Side-chain swaps in a nanobody against a bacterial transcriptional regulator

The target is a bacterial helix-turn-helix transcriptional regulator: MYTPKSNQSKLAQADAPTQLIGVAQTMRIIGGKWKMVILAQLREEPRRFSSLQRAVPGITQRMLTLQLRELEADGLVVRTVYRQVPPRVDYALTPLGQSLLPVLNEMQWWGDAYATRAGRGKRTPQ

The starting nanobody, numbered sequentially rather than by an antibody scheme: QVQLQESGGGLVQAGGSLRLSCAASGSIRYILQTDWDRQAPGKQRELVATIFSSGKTKYADSVKGRFTISRDNAKNTVYLQMNSLKPEDTAVYYCNAQILLSSGIADEYWGQGTQVTVSS

Structure prediction before any mutation:
């Protein structure tokens, strides 16, 4: 009979390496298909919902609503209300959201460089 | 609890220059956007210039090349440098800002306005 000689690893705790903790936290907040693209669209100026949806190809209204709600909950995006007639609501980066822009820039640079290398092997039927 | 206060208006001859200031005070966490609007007597209010938190600026066609919007984040102050002034620039100038409060709420605020008069 297989006897459990394994110690109780539940009692042993090892802290994750510091660099892995930070990366894991970042991915929890901005991971997934849509959040980084939405944040990038807010880089220059606030945008209303319909403008964001047009700027993010393939996103549904339902998905954009959910993504914006999560970004607000994480403190990266805030809604602003203009008290004009008719009322206007924009989404804007908070200071925390803006602090991600250098990270987004580096990810964009790397992704562009990667796509260039991957494209070098392609025949271009253009 | 947030107040915007404009200053720097006055009387100036055509071709002259003025610098308007819009100072924000109160429980401000961050200024998301600031606009300068103007309204001449009997005319509709007109957007003149915008500065976003990113630093991006936009201008009305009528002022491009003559007006420059800028800001000093340490002072929570936005400036409008108005050069090559013309009589048609005569108006009350208002600042308007979208401000993230320390409470975490963002809202719109307006200043009281400052008179700019350009004599021929």
């Amino acid at each position: 009979m297989y006897t459990p000689k394994s110690n109780q690893s539940k009692l042993a705790q090892a802290d994750a390496p510091t660099q892995l903790i930070g990366v894991a936290q970042t991915m929890r907040i901005i991971g997934g298909k849509w959040k980084m693209v939405i944040l990038a669209q807010l880089r220059e100026e606030p945008r209303r919902f319909s403008s964001l949806q047009r700027a993010v190809p393939g996103i549904t209204q339902r998905m954009l609503t959910l993504q914006l709600r999560e970004l607000e909950a994480d403190g990266l995006v805030v809604r602003t209300v203009y008290r004009q007639v008719p009322p206007r609501v924009d989404y804007a980066l908070t200071p925390l959201g803006q602090s991600l822009l250098p990270v987004l820039n580096e990810m964009q640079w790397w992704g562009d460089a990667y796509a260039t290398r991957a494209g070098r092997g392609k025949r271009t039927p253009q | 609890q947030v107040q915007l206060q404009e200053s720097g208006g006055g009387l100036v001859q055509a071709g002259g220059s003025l610098r308007l200031s819009c100072a924000a005070s109160g429980s401000i966490r961050y200024i998301l956007q600031t606009d300068w609007d103007r309204q001449a007597p009997g005319k509709q209010r007109e957007l003149v210039a915008t500065i976003f938190s990113s630093g991006k600026t936009k201008y009305a066609d009528s002022v491009k090349g003559r007006f420059t919007i800028s800001r000093d984040n340490a002072k929570n102050t936005v400036y409008l440098q108005m050069n090559s002034l013309k009589p048609e620039d005569t108006a009350v100038y208002y600042c308007n800002a979208q401000i993230l409060l320390s409470s975490g709420i963002a809202d719109e605020y307006w200043g009281q306005g400052t008179q700019v008069t350009v004599s021929s």

Every structure and outcome here comes from a computed model of the complex, not from measurement.

Trial 1. The binder's L32, in CDR1, rests against V78 on a target strand. Does L32R improve predicted binding, or is it a liability? Result: It is a liability. The model finds no reliable placement for the binder, perhaps because a charged side chain suits this nonpolar contact poorly.

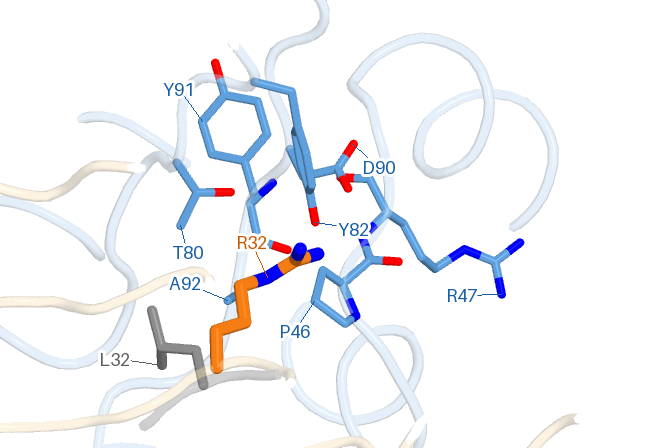
L32R overlaid on the earlier pose near target T80, Y82 and A92, with the old side chain gray, the new one orange and target residues blue. The close-ups each come from a single predicted structure, whose polar contacts are dashed; the text goes by what most predictions agree on, which may be fewer bonds.

Trial 2. In CDR3, the binder's Q98 and E108 both lie against target Y82, and E108 hydrogen-bonds to the backbone of target R83. Can you tell me whether Q98E with E108M improves affinity? Result: No, predicted affinity drops sharply, and the binding mode becomes uncertain. Methionine cannot replace that hydrogen bond, and glutamate puts a charge beside the ring, so either swap could be responsible.

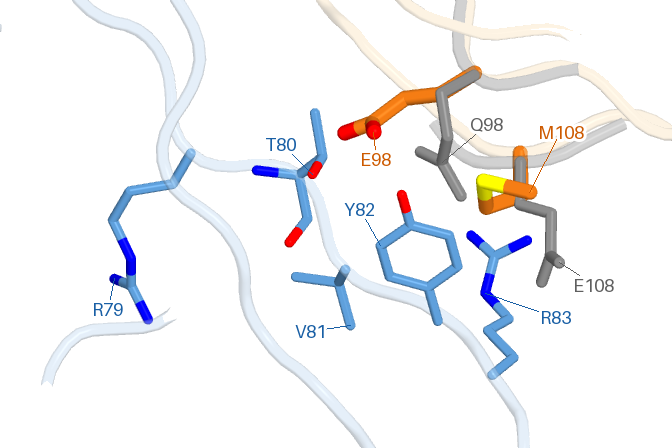
Q98E and E108M overlaid on the earlier pose, near target Y82 and R83.

Trial 3. The binder's F52, in CDR2, covers the target's loop residues E45 and P46. Would the F52L variant bind better or worse than the working design? Result: Much worse, by prediction, with no dependable pose. Aromatic rings sit well against proline, and leucine probably cannot supply the same flat face.

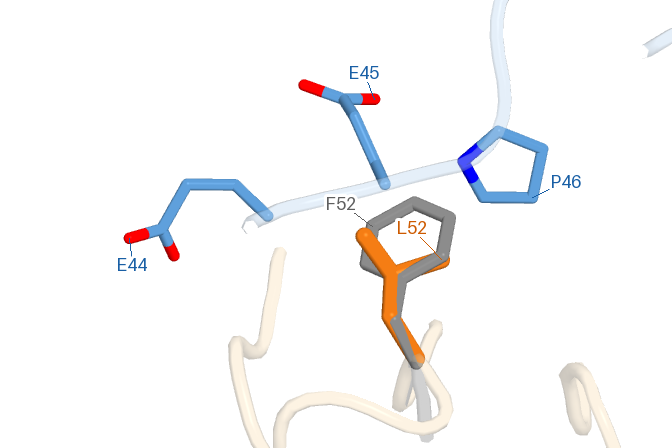
F52L overlaid on the earlier pose, beside target E45 and P46.

Trial 4. The binder's D107, in CDR3, forms a salt bridge with target R83. How does D107G compare with the working design? Result: Its predicted affinity falls short, and its placement is unclear. Glycine removes the arginine's charged partner and may also loosen CDR3.

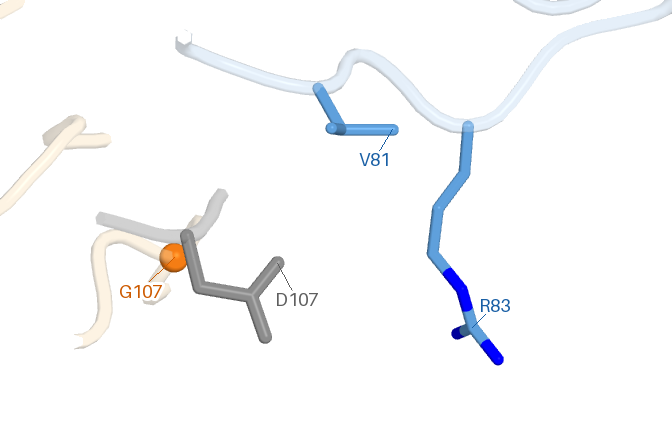
D107G near target V81 and R83.

Trial 5. The binder's Y30, in CDR1, leans on P95 and Q98 of a target helix. Both it and the binder's S53, in CDR2, hydrogen-bond to that glutamine. Is Y30L with S53Y favourable or unfavourable? Result: Strongly unfavourable in the model, which settles on no pose. Leucine loses a hydrogen-bonding group and tyrosine may crowd the serine's space, but their effects cannot be separated.

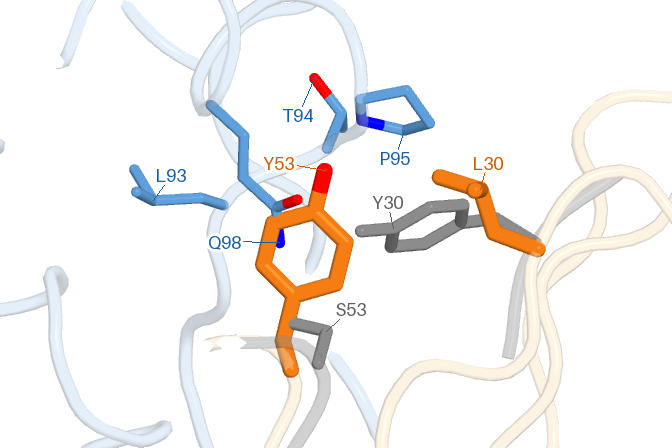
Y30L and S53Y overlaid on the earlier pose, by target P95 and Q98.

Trial 6. Near S53 and its bond to target Q98, the binder's K56 touches target E44 and forms a salt bridge with E45. Does S53K with K56G make a better binder? Result: No, it is predicted to be far poorer, with no trustworthy pose. Losing the lysine beside the acidic loop could explain this, as could lengthening residue 53.

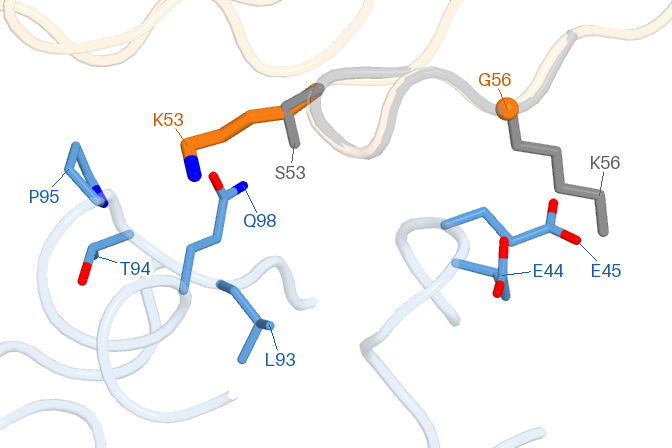
S53K and K56G overlaid on the earlier pose, near target E44, E45 and Q98.

Trial 7. The binder's L100, in CDR3, contacts target P95. Does L100Y help binding, or is it a liability? Result: It improves predicted binding and joins the working design. Tyrosine keeps P95 and also reaches target V78 and T94, so the larger ring likely fills space between strand and helix.

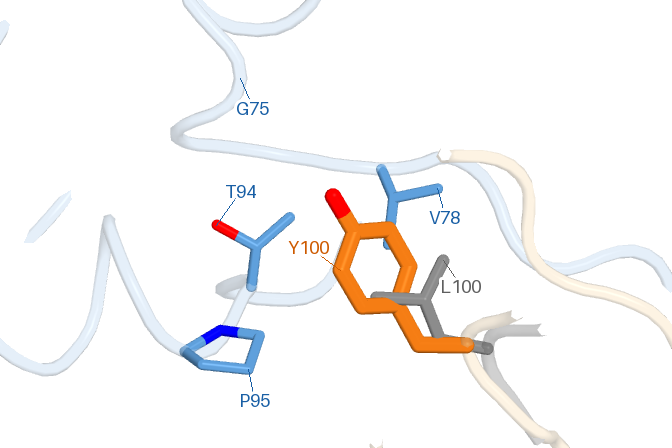
L100Y among target V78, T94 and P95.

Trial 8. The binder's L32 now sits against target A92, while Y30 still touches target P95 and hydrogen-bonds to Q98. Can you tell me whether Y30F with L32K raises affinity? Result: No, computed affinity falls steeply, and no convincing pose emerges. Lysine is a plausible culprit, since arginine alone hurt at that position, though the tyrosine hydroxyl disappears too.

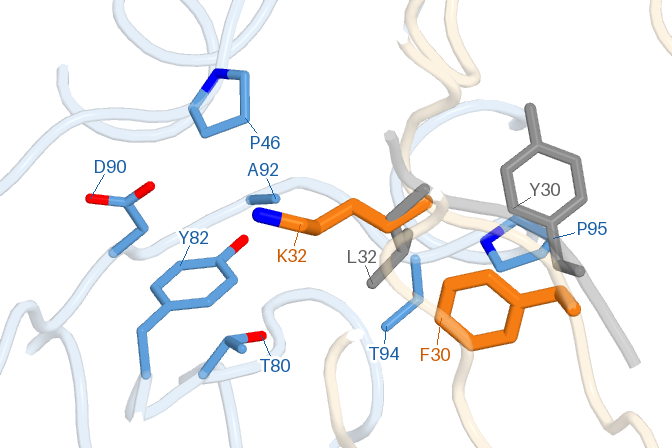
Y30F and L32K near target T80, A92 and P95.

Trial 9. In CDR1, the binder's L32 meets target A92, and D35 only grazes target Y82. Would L32F with D35G bind better or worse? Result: Much worse in the prediction, with the placement unresolved. Phenylalanine may be too bulky for the strand surface, or glycine may unsettle the nanobody's fold.

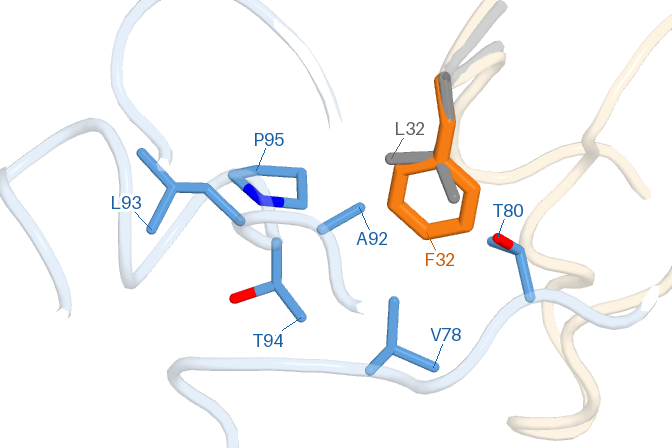
L32F overlaid on the earlier pose, near target V78, T80 and A92.

Trial 10. The binder's S53 hydrogen-bonds to target Q98. How does S53L compare with the working design? Result: It falls far short in predicted affinity. Leucine touches target T94, P95 and Q98 but cannot make the serine's bond. The binder's Y30 gains target T94 and its L32 gains V78, yet Y30 loses its hold on target Q98, and the binder's own Q98 leaves target T80. The extra bulk seems to displace neighbouring contacts.

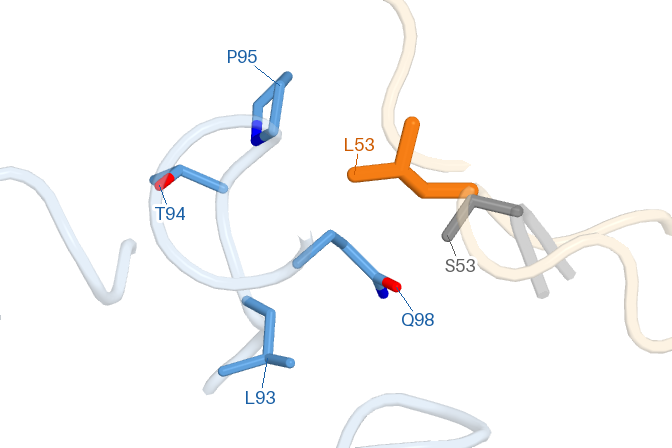
S53L beside target T94, P95 and Q98.

Trial 11. With Y100 in place, the binder's F52 still lies over target E45 and P46. Is F52L favourable or unfavourable in this setting? Result: Strongly unfavourable, the model predicts, again without a credible pose. The gain in CDR3 apparently cannot make up for this ring.

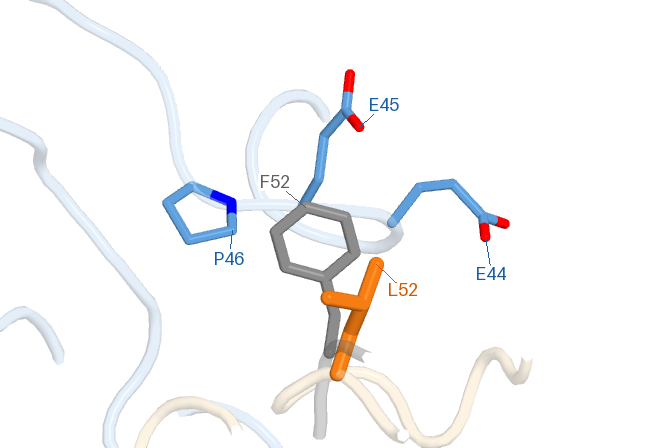
F52L next to target E44, E45 and P46.

Trial 12. The binder's Y30 contacts target P95 and hydrogen-bonds to Q98, while N96, in CDR3, just brushes target Y82. Does Y30F with N96H make a better binder? Result: Yes, it is predicted to be better, and both swaps enter the working design. F30 stays against target P95 and Q98 without the hydrogen bond, H96 presses on Y82, and the binder's E108 gains a salt bridge with R83. The added ring contact may help, though neither swap is tested alone. The hydroxyl looks dispensable, which points further to lysine in trial 8.

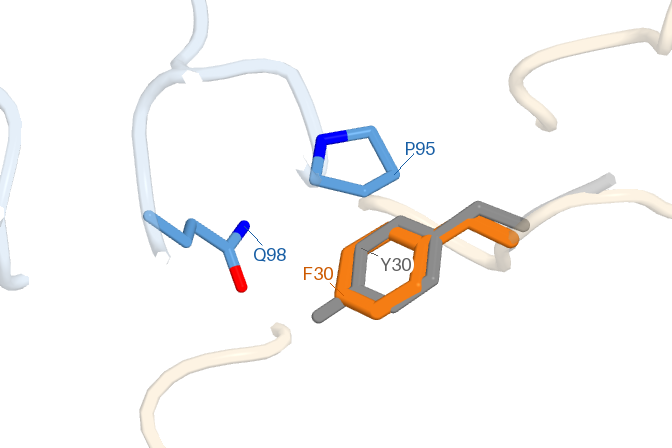
Y30F beside target P95 and Q98.

Trial 13. The binder's F30 lies on target P95 and Q98, and L32 on A92. Does F30M with L32I improve binding, or is it a liability? Result: It improves modelled binding, and the working design takes both. Each keeps its position's contacts, with M30 adding target T94 and I32 adding T80. Flexible methionine and branched isoleucine may fit these surfaces more closely, but the credit cannot be divided.

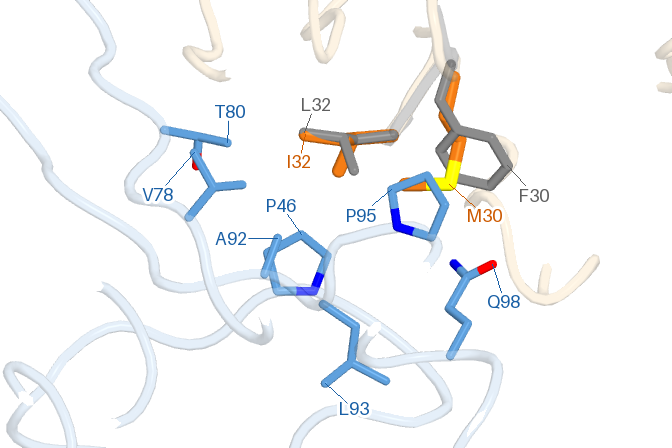
F30M and L32I near target T80, A92, P95 and Q98.

Trial 14. The binder's Q33, in CDR1, hydrogen-bonds to target Y82, as S53 does to target Q98. Can you tell me whether Q33Y with S53H improves affinity? Result: No, predicted affinity drops sharply. Y33 keeps the bond and adds packing on Y82, while H53 touches target Q98 without bonding. The binder's I32 trades target T80 for P46, M30 loses target Q98, and H96 loses Y82. Either larger side chain may be pushing its neighbours out of place.

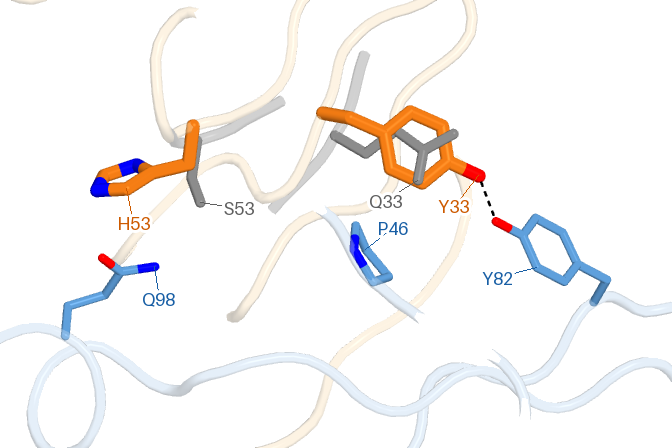
Q33Y and S53H with target P46, Y82 and Q98.

Trial 15. The binder's K58, in CDR2, forms a salt bridge with target E45, and Y100 rests on target V78, T94 and P95. Would K58G with Y100F bind better or worse? Result: Worse, by prediction. F100 keeps the same partners, but G58 makes no lasting contact. The binder's K56 also loses its packing and salt bridge with target E44, and I32 loses T80. A weaker grip on the acidic loop is the likelier cause, although the missing hydroxyl may contribute.

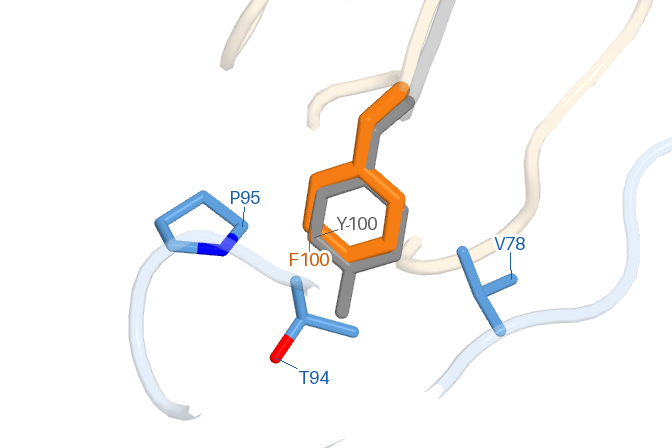
Y100F among target V78, T94 and P95.

The best design comes from trial 13 and carries Y30M, L32I, N96H and L100Y. It has a confidently modelled interface and is predicted to bind far better than the start: QVQLQESGGGLVQAGGSLRLSCAASGSIRMIIQTDWDRQAPGKQRELVATIFSSGKTKYADSVKGRFTISRDNAKNTVYLQMNSLKPEDTAVYYCHAQIYLSSGIADEYWGQGTQVTVSS

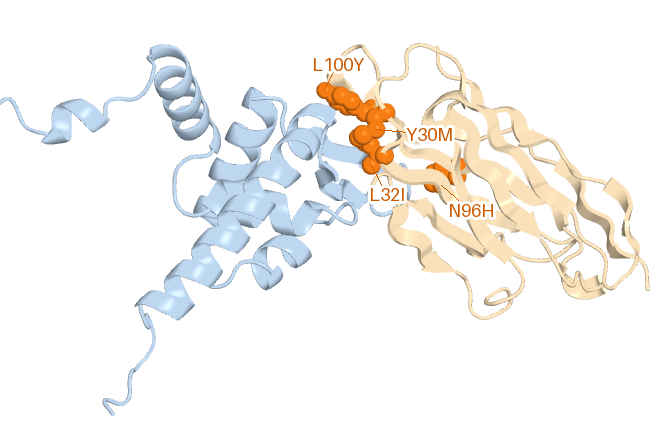
The whole final complex, with the target pale blue, the binder pale orange and side chains that differ from the start as orange spheres.

What, then, does this target want? Over its V78, T94 and P95, the predictions favor tyrosine at binder position 100, with a nonpolar side chain such as methionine at 30 reaching the helix. Target T80 and A92 suit a medium-sized aliphatic residue at 32. Around target Y82, the favored design has histidine at 96 and glutamines at 33 and 98.

At the target's E44–P46 loop, the predictions favor the ring of F52 and the positive charges of K56 and K58, with S54 bonding to the backbone. Target R83 suits the acidic D107 and E108, and target Q98 a small hydrogen-bonding serine at 53. They argue against positive charge at 32, bulk at 53, leucine at 52, and giving up a salt bridge for glycine, though several of these lessons rest on paired swaps.